Designing a nanobody against an HxlR-type helix-turn-helix protein

The binder covers a surface made of parts of two helices, a stretch of strand and the neighboring loops, where hydrophobic patches lie among charged side chains. This surface belongs to an HTH hxlR-type domain-containing protein from Eubacteriales, and the binder is a 123-residue nanobody.

Target sequence: MADIKIKKDHCPLILTHSLIGGKWKLKILWHILQGDNRFSELKKEIPGISEKVLYSNLKELEDARLLYREVIKEKKPSVIRYRLSEEGVEVRALIDAAHRFANRYAKKHIHTKK

Starting nanobody: QVQLVESGGGLVQAGGSLRLSCAASGATFLILGTTWFRQAPGKEREFVAAVNNYNGKTTYLPSVKGRFTISRDNAKNTVYLQMSSLKPEDTAVYYCGGSRYGAPGSPSDVDYWGQGTQVTVSS

The predicted pose of the binder on its target:
Amino acid sequence: MADIKIKKDHCPLILTHSLIGGKWKLKILWHILQGDNRFSELKKEIPGISEKVLYSNLKELEDARLLYREVIKEKKPSVIRYRLSEEGVEVRALIDAAHRFANRYAKKHIHTKK
Amino acid sequence: QVQLVESGGGLVQAGGSLRLSCAASGATFLILGTTWFRQAPGKEREFVAAVNNYNGKTTYLPSVKGRFTISRDNAKNTVYLQMSSLKPEDTAVYYCGGSRYGAPGSPSDVDYWGQGTQVTVSS
């Protein structure tokens, strides 16, 4: 199994963006933190995401070792579910900081633009 | 490493109350959801109650809703199960489970188990 590697001139912020950047990944992780751990729940709770885009983003998060895909075989039909890795749980701190930043930013700009 | 330790079990008369504690130690940030399960002799572990450690949302087995309350003390990394109006049917070993799921609903969701605490409700 190949490790995810950065070049020896790495920047931790570039690594972070490569792992969790883009339109959907933080939103997906945020919903998993909220308890939405099944594909159908994530599709329902994330407005505007297609099944194809959700699947590809989940695959990328899995490839980054931030979550695991599980098949629940005792159910008929089989259910696909996602569990955060220990590294994936650590993204919680980044999501919390992003919420604080965005909420303060929006409060300031929404009030001043009125 | 995460460790979970249950306490507070014992023998109680029907109609009585007990408070179970689940104290977490080690890398407790890994616990996104905490769940109580119970197992009576010869039965499978049954979901009782869960709390999402991230947003505080709680979920209950319908037969215990209104009688049991799950809560979390953030400062102590401890989750409680307050059990009231206890019935002989509530007799079981109660297990605390920690999960990297925010809403664990089955034993397969649990990443970290405690050793269990016996609750016996006499008629």
């Amino acid at each position: 199994m190949a490790d995810i590697k950065i070049k020896k001139d790495h920047c931790p912020l570039i690594l972070t963006h490569s792992l969790i950047g883009g339109k959907w990944k933080l939103k997906i992780l945020w919903h998993i933190l909220q308890g939405d751990n099944r594909f159908s729940e994530l599709k329902k709770e994330i407005p505007g995401i297609s099944e194809k885009v959700l699947y590809s983003n989940l695959k990328e998060l899995e490839d980054a070792r931030l979550l695991y895909r599980e098949v629940i075989k005792e159910k008929k039909p089989s259910v696909i579910r996602y569990r955060l890795s220990e590294e994936g749980v650590e993204v919680r701190a980044l999501i919390d900081a992003a919420h604080r930043f965005a909420n303060r930013y929006a409060k300031k700009h929404i009030h001043t633009k009125k | 490493q995460v460790q979970l330790v249950e306490s507070g079990g014992g023998l109680v008369q029907a109609g009585g109350s007990l408070r179970l504690s689940c104290a977490a130690s080690g890398a407790t940030f890994l616990i996104l959801g905490t769940t109580w399960f119970r197992q009576a002799p010869g039965k499978e572990r049954e979901f009782v109650a869960a709390v999402n450690n991230y947003n505080g949302k709680t979920t209950y087995l319908p037969s215990v809703k209104g009688r049991f309350t799950i809560s979390r003390d953030n400062a102590k990394n401890t989750v409680y199960l307050q059990m009231s109006s206890l019935k002989p049917e509530d007799t079981a070993v109660y297990y605390c489970g920690g999960s990297r799921y925010g809403a664990p609903g089955s034993p397969s969701d649990v990443d970290y188990w405690g050793q269990g605490t016996q609750v016996t409700v006499s008629s």

Every structure here, and every gain or loss, is estimated by computation rather than measured. Numbering runs sequentially along each chain and follows no antibody scheme.

At the start, CDR1 residues F29, L30 and L32 lie against target E90, E86 and the hydrophobic group L33, L84 and V89. In CDR2, N52, Y54 and N55 gather around target L33 and Q34. CDR3 meets the strand, where binder D109 and D111 form salt bridges with target R81 and R83. Each variant is compared with the reference, the best design so far.

Y54Q/D111F is a poorer predicted binder than the starting design. Binder Y54 rests on target W30, L33, Q34, R92 and D96 and hydrogen-bonds to D96, while D111 pairs with target R83. Glutamine lacks the broad ring and phenylalanine lacks the charge, so either could be responsible. The variant has no reliable pose from which to read new contacts.

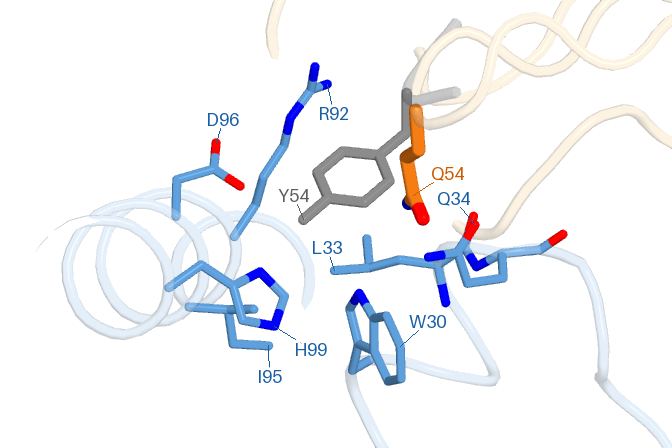
Y54Q near target W30, L33, R92 and D96, with the variant laid onto the earlier pose, the old side chain gray, the new one orange and target residues blue. The close-ups each come from a single predicted structure, whose polar contacts are dashed; some don't hold up in repeat predictions, and the text doesn't count them.

R100F/Y101V is predicted to diminish binding. In the reference, R100 hydrogen-bonds to the backbone of target L84, and Y101 lies on target N37, R81 and R83 and hydrogen-bonds to E70. Neither new side chain can make such bonds, though without a dependable pose that explanation is only an inference.

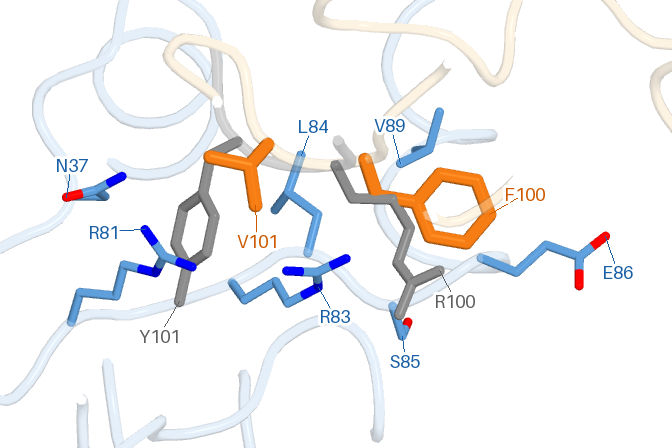
R100F/Y101V beside target N37, R81, R83 and L84.

With A103V/D111G, predicted binding is reduced. Binder A103 sits against target G35, where a branched valine may be crowded, and glycine at 111 gives up the salt bridge to target R83. The model cannot place this variant with confidence.

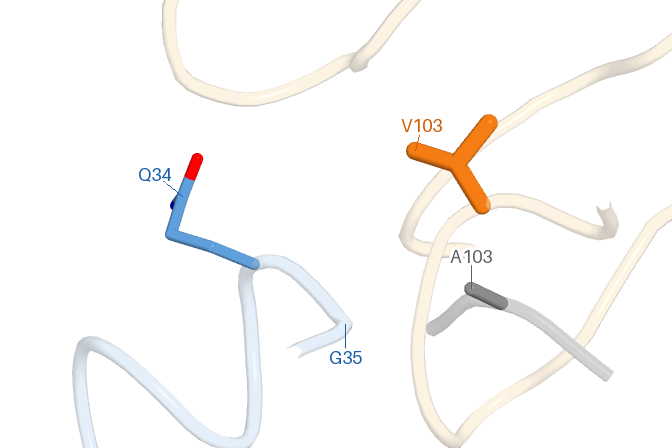
A103V next to target Q34 and G35.

R100P/Y101I underperforms in silico and yields no trustworthy pose. Both changes remove polar groups that bond to the target, at L84 and E70 respectively. Proline also restricts the backbone and has no amide hydrogen to donate, which may matter in a loop lying along a strand.

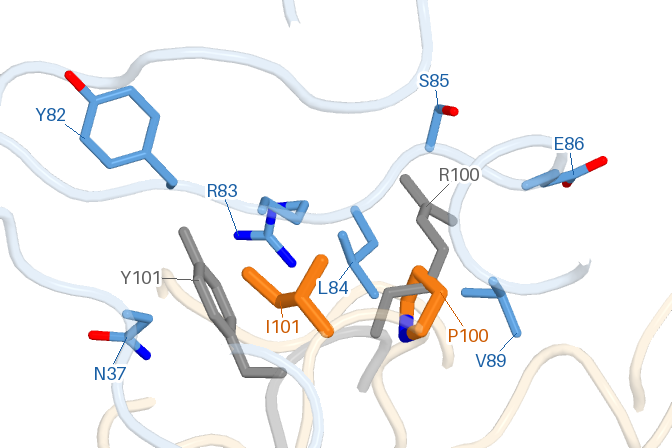
R100P/Y101I, laid onto the earlier pose, near target N37, R83, L84 and E86.

F29E/N55Y is expected to reduce affinity. Binder F29 lies against target E90, so glutamate there would bring two negative charges together. Tyrosine at 55 replaces the small amide that hydrogen-bonds to target Q34 with a bulky ring. Both are plausible costs, but the pose is too uncertain to confirm either.

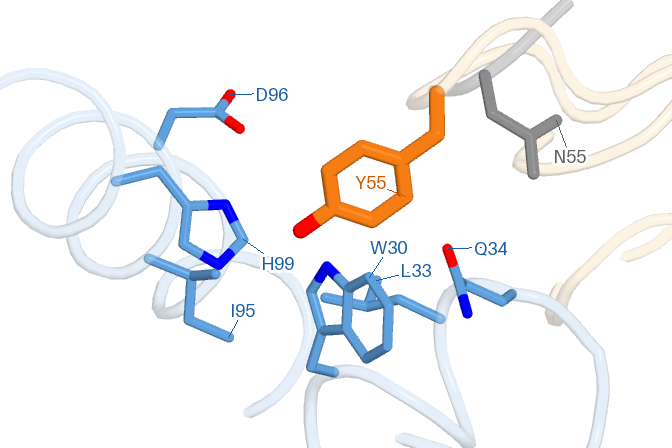
N55Y near target W30, L33 and Q34.

Y101V/S106L is a better predicted binder and becomes the reference. Valine keeps the contact with target R83 but gives up the tyrosine's contacts with N37, R81 and E70. Binder S106 only grazes target R81, and leucine instead brushes I72, E74 and K75. Binder Y54 and R100 also lose their packing on target D96 and R83, respectively, so the contacts do not readily explain the gain. Since Y101V is acceptable here, R100F looks the likelier cause of the earlier R100F/Y101V loss.

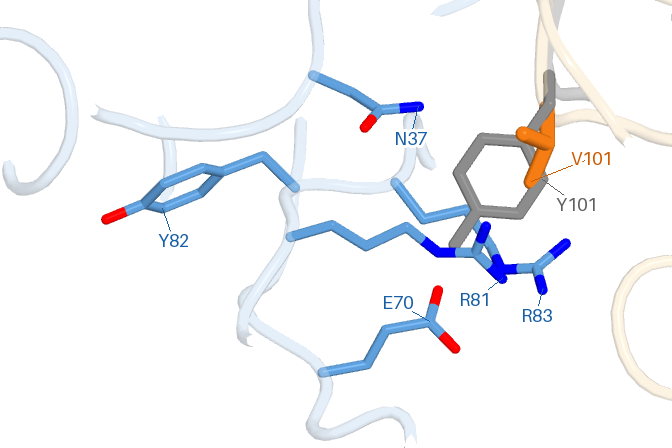
Y101V among target N37, E70, R81 and R83.

V101Y/G102H is a much poorer predicted binder than this new reference, with no reliable pose. Tyrosine replaces the valine on target R83, but the starting design accommodates it, so suspicion falls more on histidine. Binder G102 lightly touches target L33 and G35, and a ring there may not fit or may distort the loop.

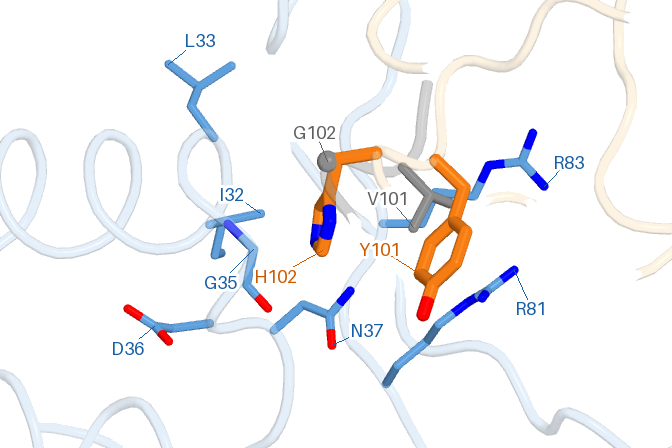
V101Y/G102H near target L33, G35, N37 and R83.

L30F/L32A is predicted to diminish binding sharply. Binder L30 rests on target E86, and binder L32 covers target L33 and V89. Alanine would leave that hydrophobic patch largely uncovered, while phenylalanine may be too large beside E86. No convincing pose emerges to tell these effects apart.

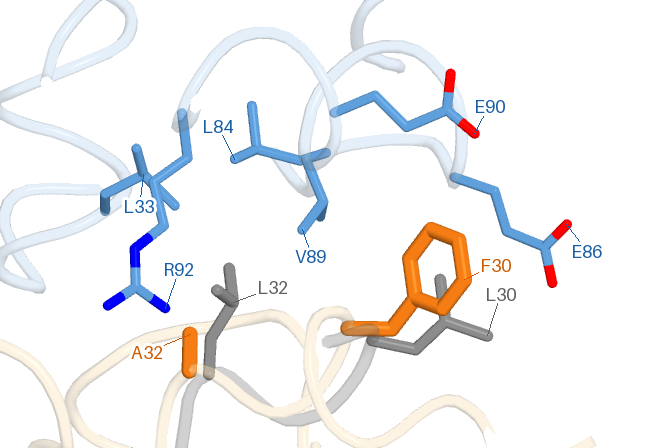
L30F/L32A facing target L33, E86 and V89.

I31V/L106Q outperforms the reference in silico and takes its place. Binder I31 has only a faint contact with target R92, and valine has no lasting one. Glutamine at 106 settles against target I72 and E74, which leucine merely brushes, and binder S108 gains a backbone hydrogen bond to E74. A long polar side chain plausibly suits this charged loop, although the two changes are not tested separately.

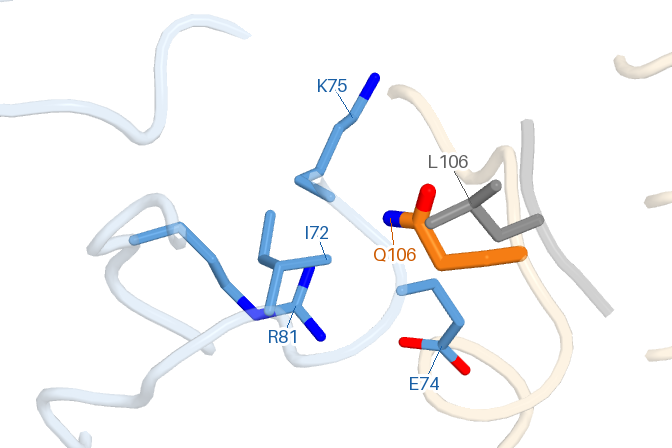
L106Q beside target I72, E74 and K75.

With L30V/G33A, predicted binding is greatly improved, and both changes are carried forward. Valine at 30 keeps the leucine's contact with target E86 and loses the one with V89. Binder position 33 has no steady target contact as either glycine or alanine. The new contacts appear at binder R100, which now packs against target L84 and forms a backbone-to-backbone hydrogen bond with it, despite coming close to the like charge of R83. The effect may be indirect, with valine making room or alanine steadying the nanobody's loops.

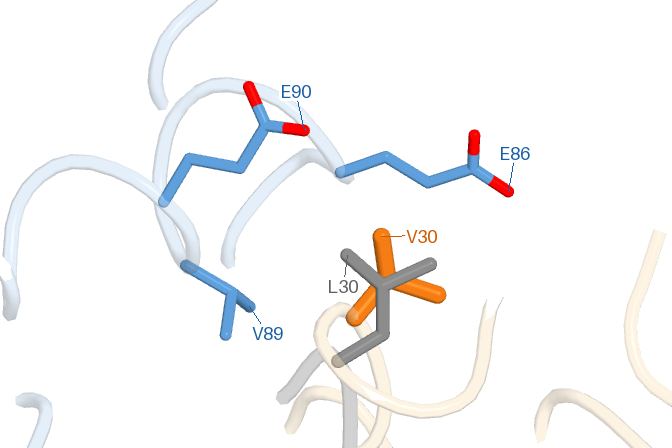
L30V near target E86, V89 and E90.

Y54F/D109L is expected to reduce affinity severely, and its pose is unresolved. Phenylalanine keeps the ring of Y54 but lacks the hydroxyl that bonds to target D96. Leucine cannot replace the salt bridge between binder D109 and target R81. The result suggests that at least one of these polar groups matters beyond simply filling space.

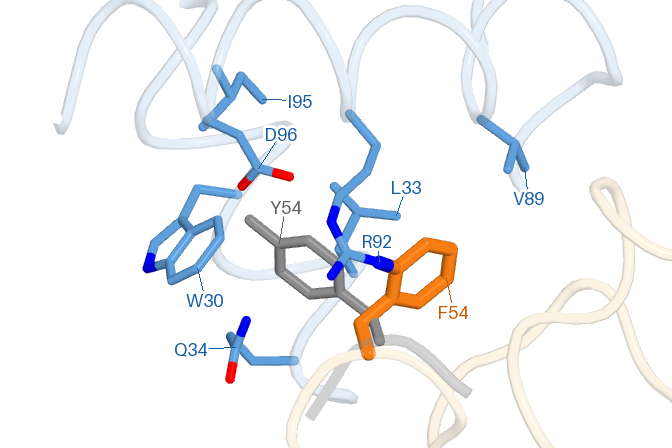
Y54F among target W30, L33, R92 and D96.

F29P/R100L underperforms by a wide margin in silico. In the reference, F29 lies on target E90 and makes a backbone hydrogen bond to R92. Binder R100 stretches across target R83, L84, S85, E86 and V89 and bonds to the L84 backbone. Proline may reshape CDR1, and leucine has neither the reach nor the polar tip of arginine. No credible pose is found.

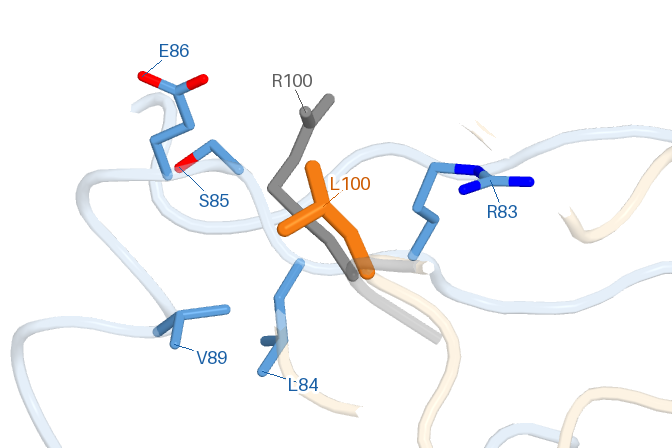
R100L alongside target R83, L84, S85, E86 and V89.

V30L/R100F is also a far poorer predicted binder that cannot be placed reliably. Leucine returns to the position against target E86, possibly undoing part of the earlier gain. Phenylalanine removes the arginine's side-chain bond to target L84, probably a greater cost than any relief from repulsion by R83.

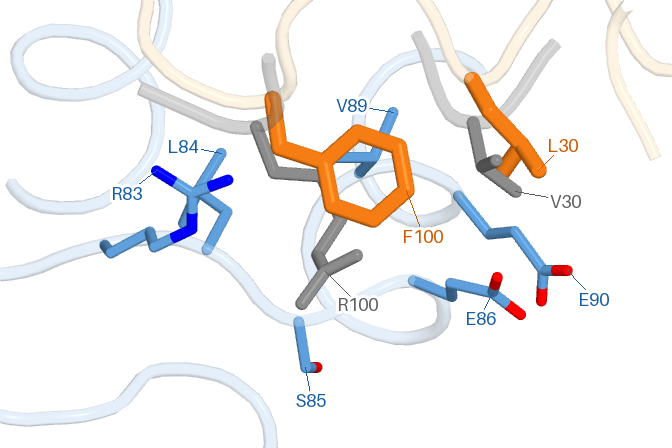
V30L/R100F near target R83, L84, E86 and E90.

For V30Y/Y54Q, predicted binding is strongly reduced. A large ring replaces the compact valine against target E86, and glutamine again removes the ring that lies on target W30, L33 and R92. Crowding and lost packing are both reasonable explanations, though the model offers no firm pose.

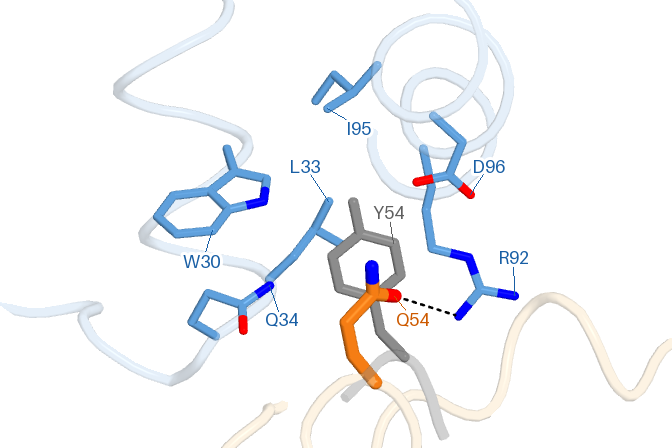
Y54Q near target W30, L33, R92 and D96.

V30G/Q106S is predicted to diminish binding greatly. Glycine loses the contact with target E86 and only skims V89, while serine no longer holds target I72 and E74. Elsewhere, binder F29 and N55 lose their hydrogen bonds to target R92 and the Q34 backbone. Shortening both side chains appears to loosen the wider interface, so smaller is not automatically better at position 30.

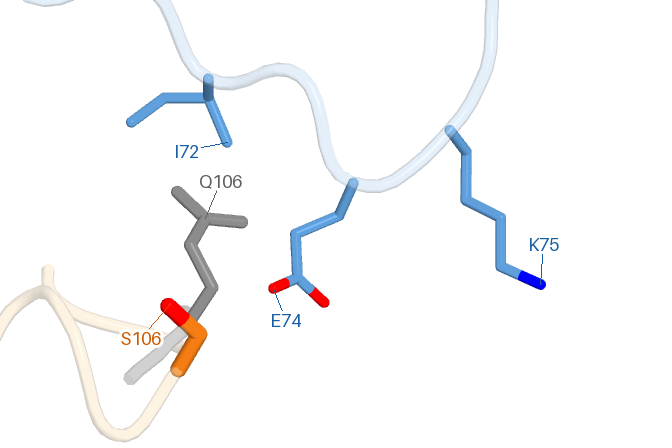
Q106S beside target I72, E74 and K75.

F29T/S108V is a poorer predicted binder. Threonine hydrogen-bonds to target E90, and binder V30 gains contact with it, but the packing of F29 and its backbone bond to target R92 are gone. Binder S108 touches target K73 and hydrogen-bonds to E74, R81 and R83, whereas valine, lacking a hydroxyl, keeps only the backbone bond to R83. Binder R100 also loses its backbone-to-backbone bond with target L84, and A103 leaves target G35. These losses seem to outweigh the new contacts.

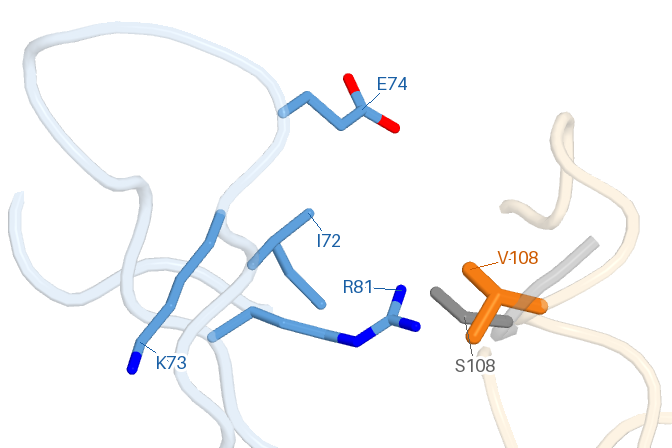
S108V among target I72, K73, E74 and R81.

The best design overall is the reference reached with L30V/G33A. It differs from the start by L30V/I31V/G33A/Y101V/S106Q, has a confidently modelled interface and is a far better predicted binder.

Final nanobody: QVQLVESGGGLVQAGGSLRLSCAASGATFVVLATTWFRQAPGKEREFVAAVNNYNGKTTYLPSVKGRFTISRDNAKNTVYLQMSSLKPEDTAVYYCGGSRVGAPGQPSDVDYWGQGTQVTVSS

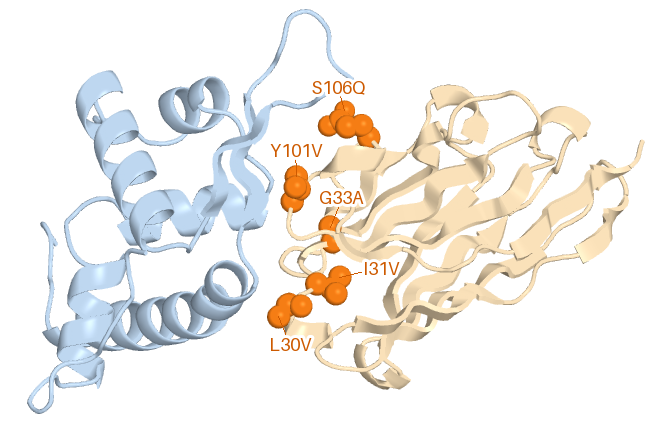
The final complex, with the target pale blue, the binder pale orange and the side chains that differ from the start as orange spheres.

Because every variant pairs two changes, the preferences at single positions remain inferences. On the target's helices, the predictions favor an aromatic F29 against E90, a compact V30 against E86 and a hydrophobic L32 over L33 and V89. They also favor Y54, with its ring on target W30, L33 and R92 and its hydroxyl toward D96, flanked by the small amides N52 and N55 bonding to the target backbone. Valine at 31 and alanine at 33 accompany the gains without steady target contact.

Along the target's strand, the predictions favor the long, polar R100 reaching L84, and the acidic D109 and D111 opposite R81 and R83. Valine suffices at binder position 101, and positions 102 and 103 seem best kept small near target G35. At the target loop around E74, the preferred partners are the polar Q106 and S108. Changes to avoid, on this computed evidence, are removing either aspartate, making position 100 nonpolar, replacing F29 or Y54, shrinking L32, and putting a ring or glycine at position 30.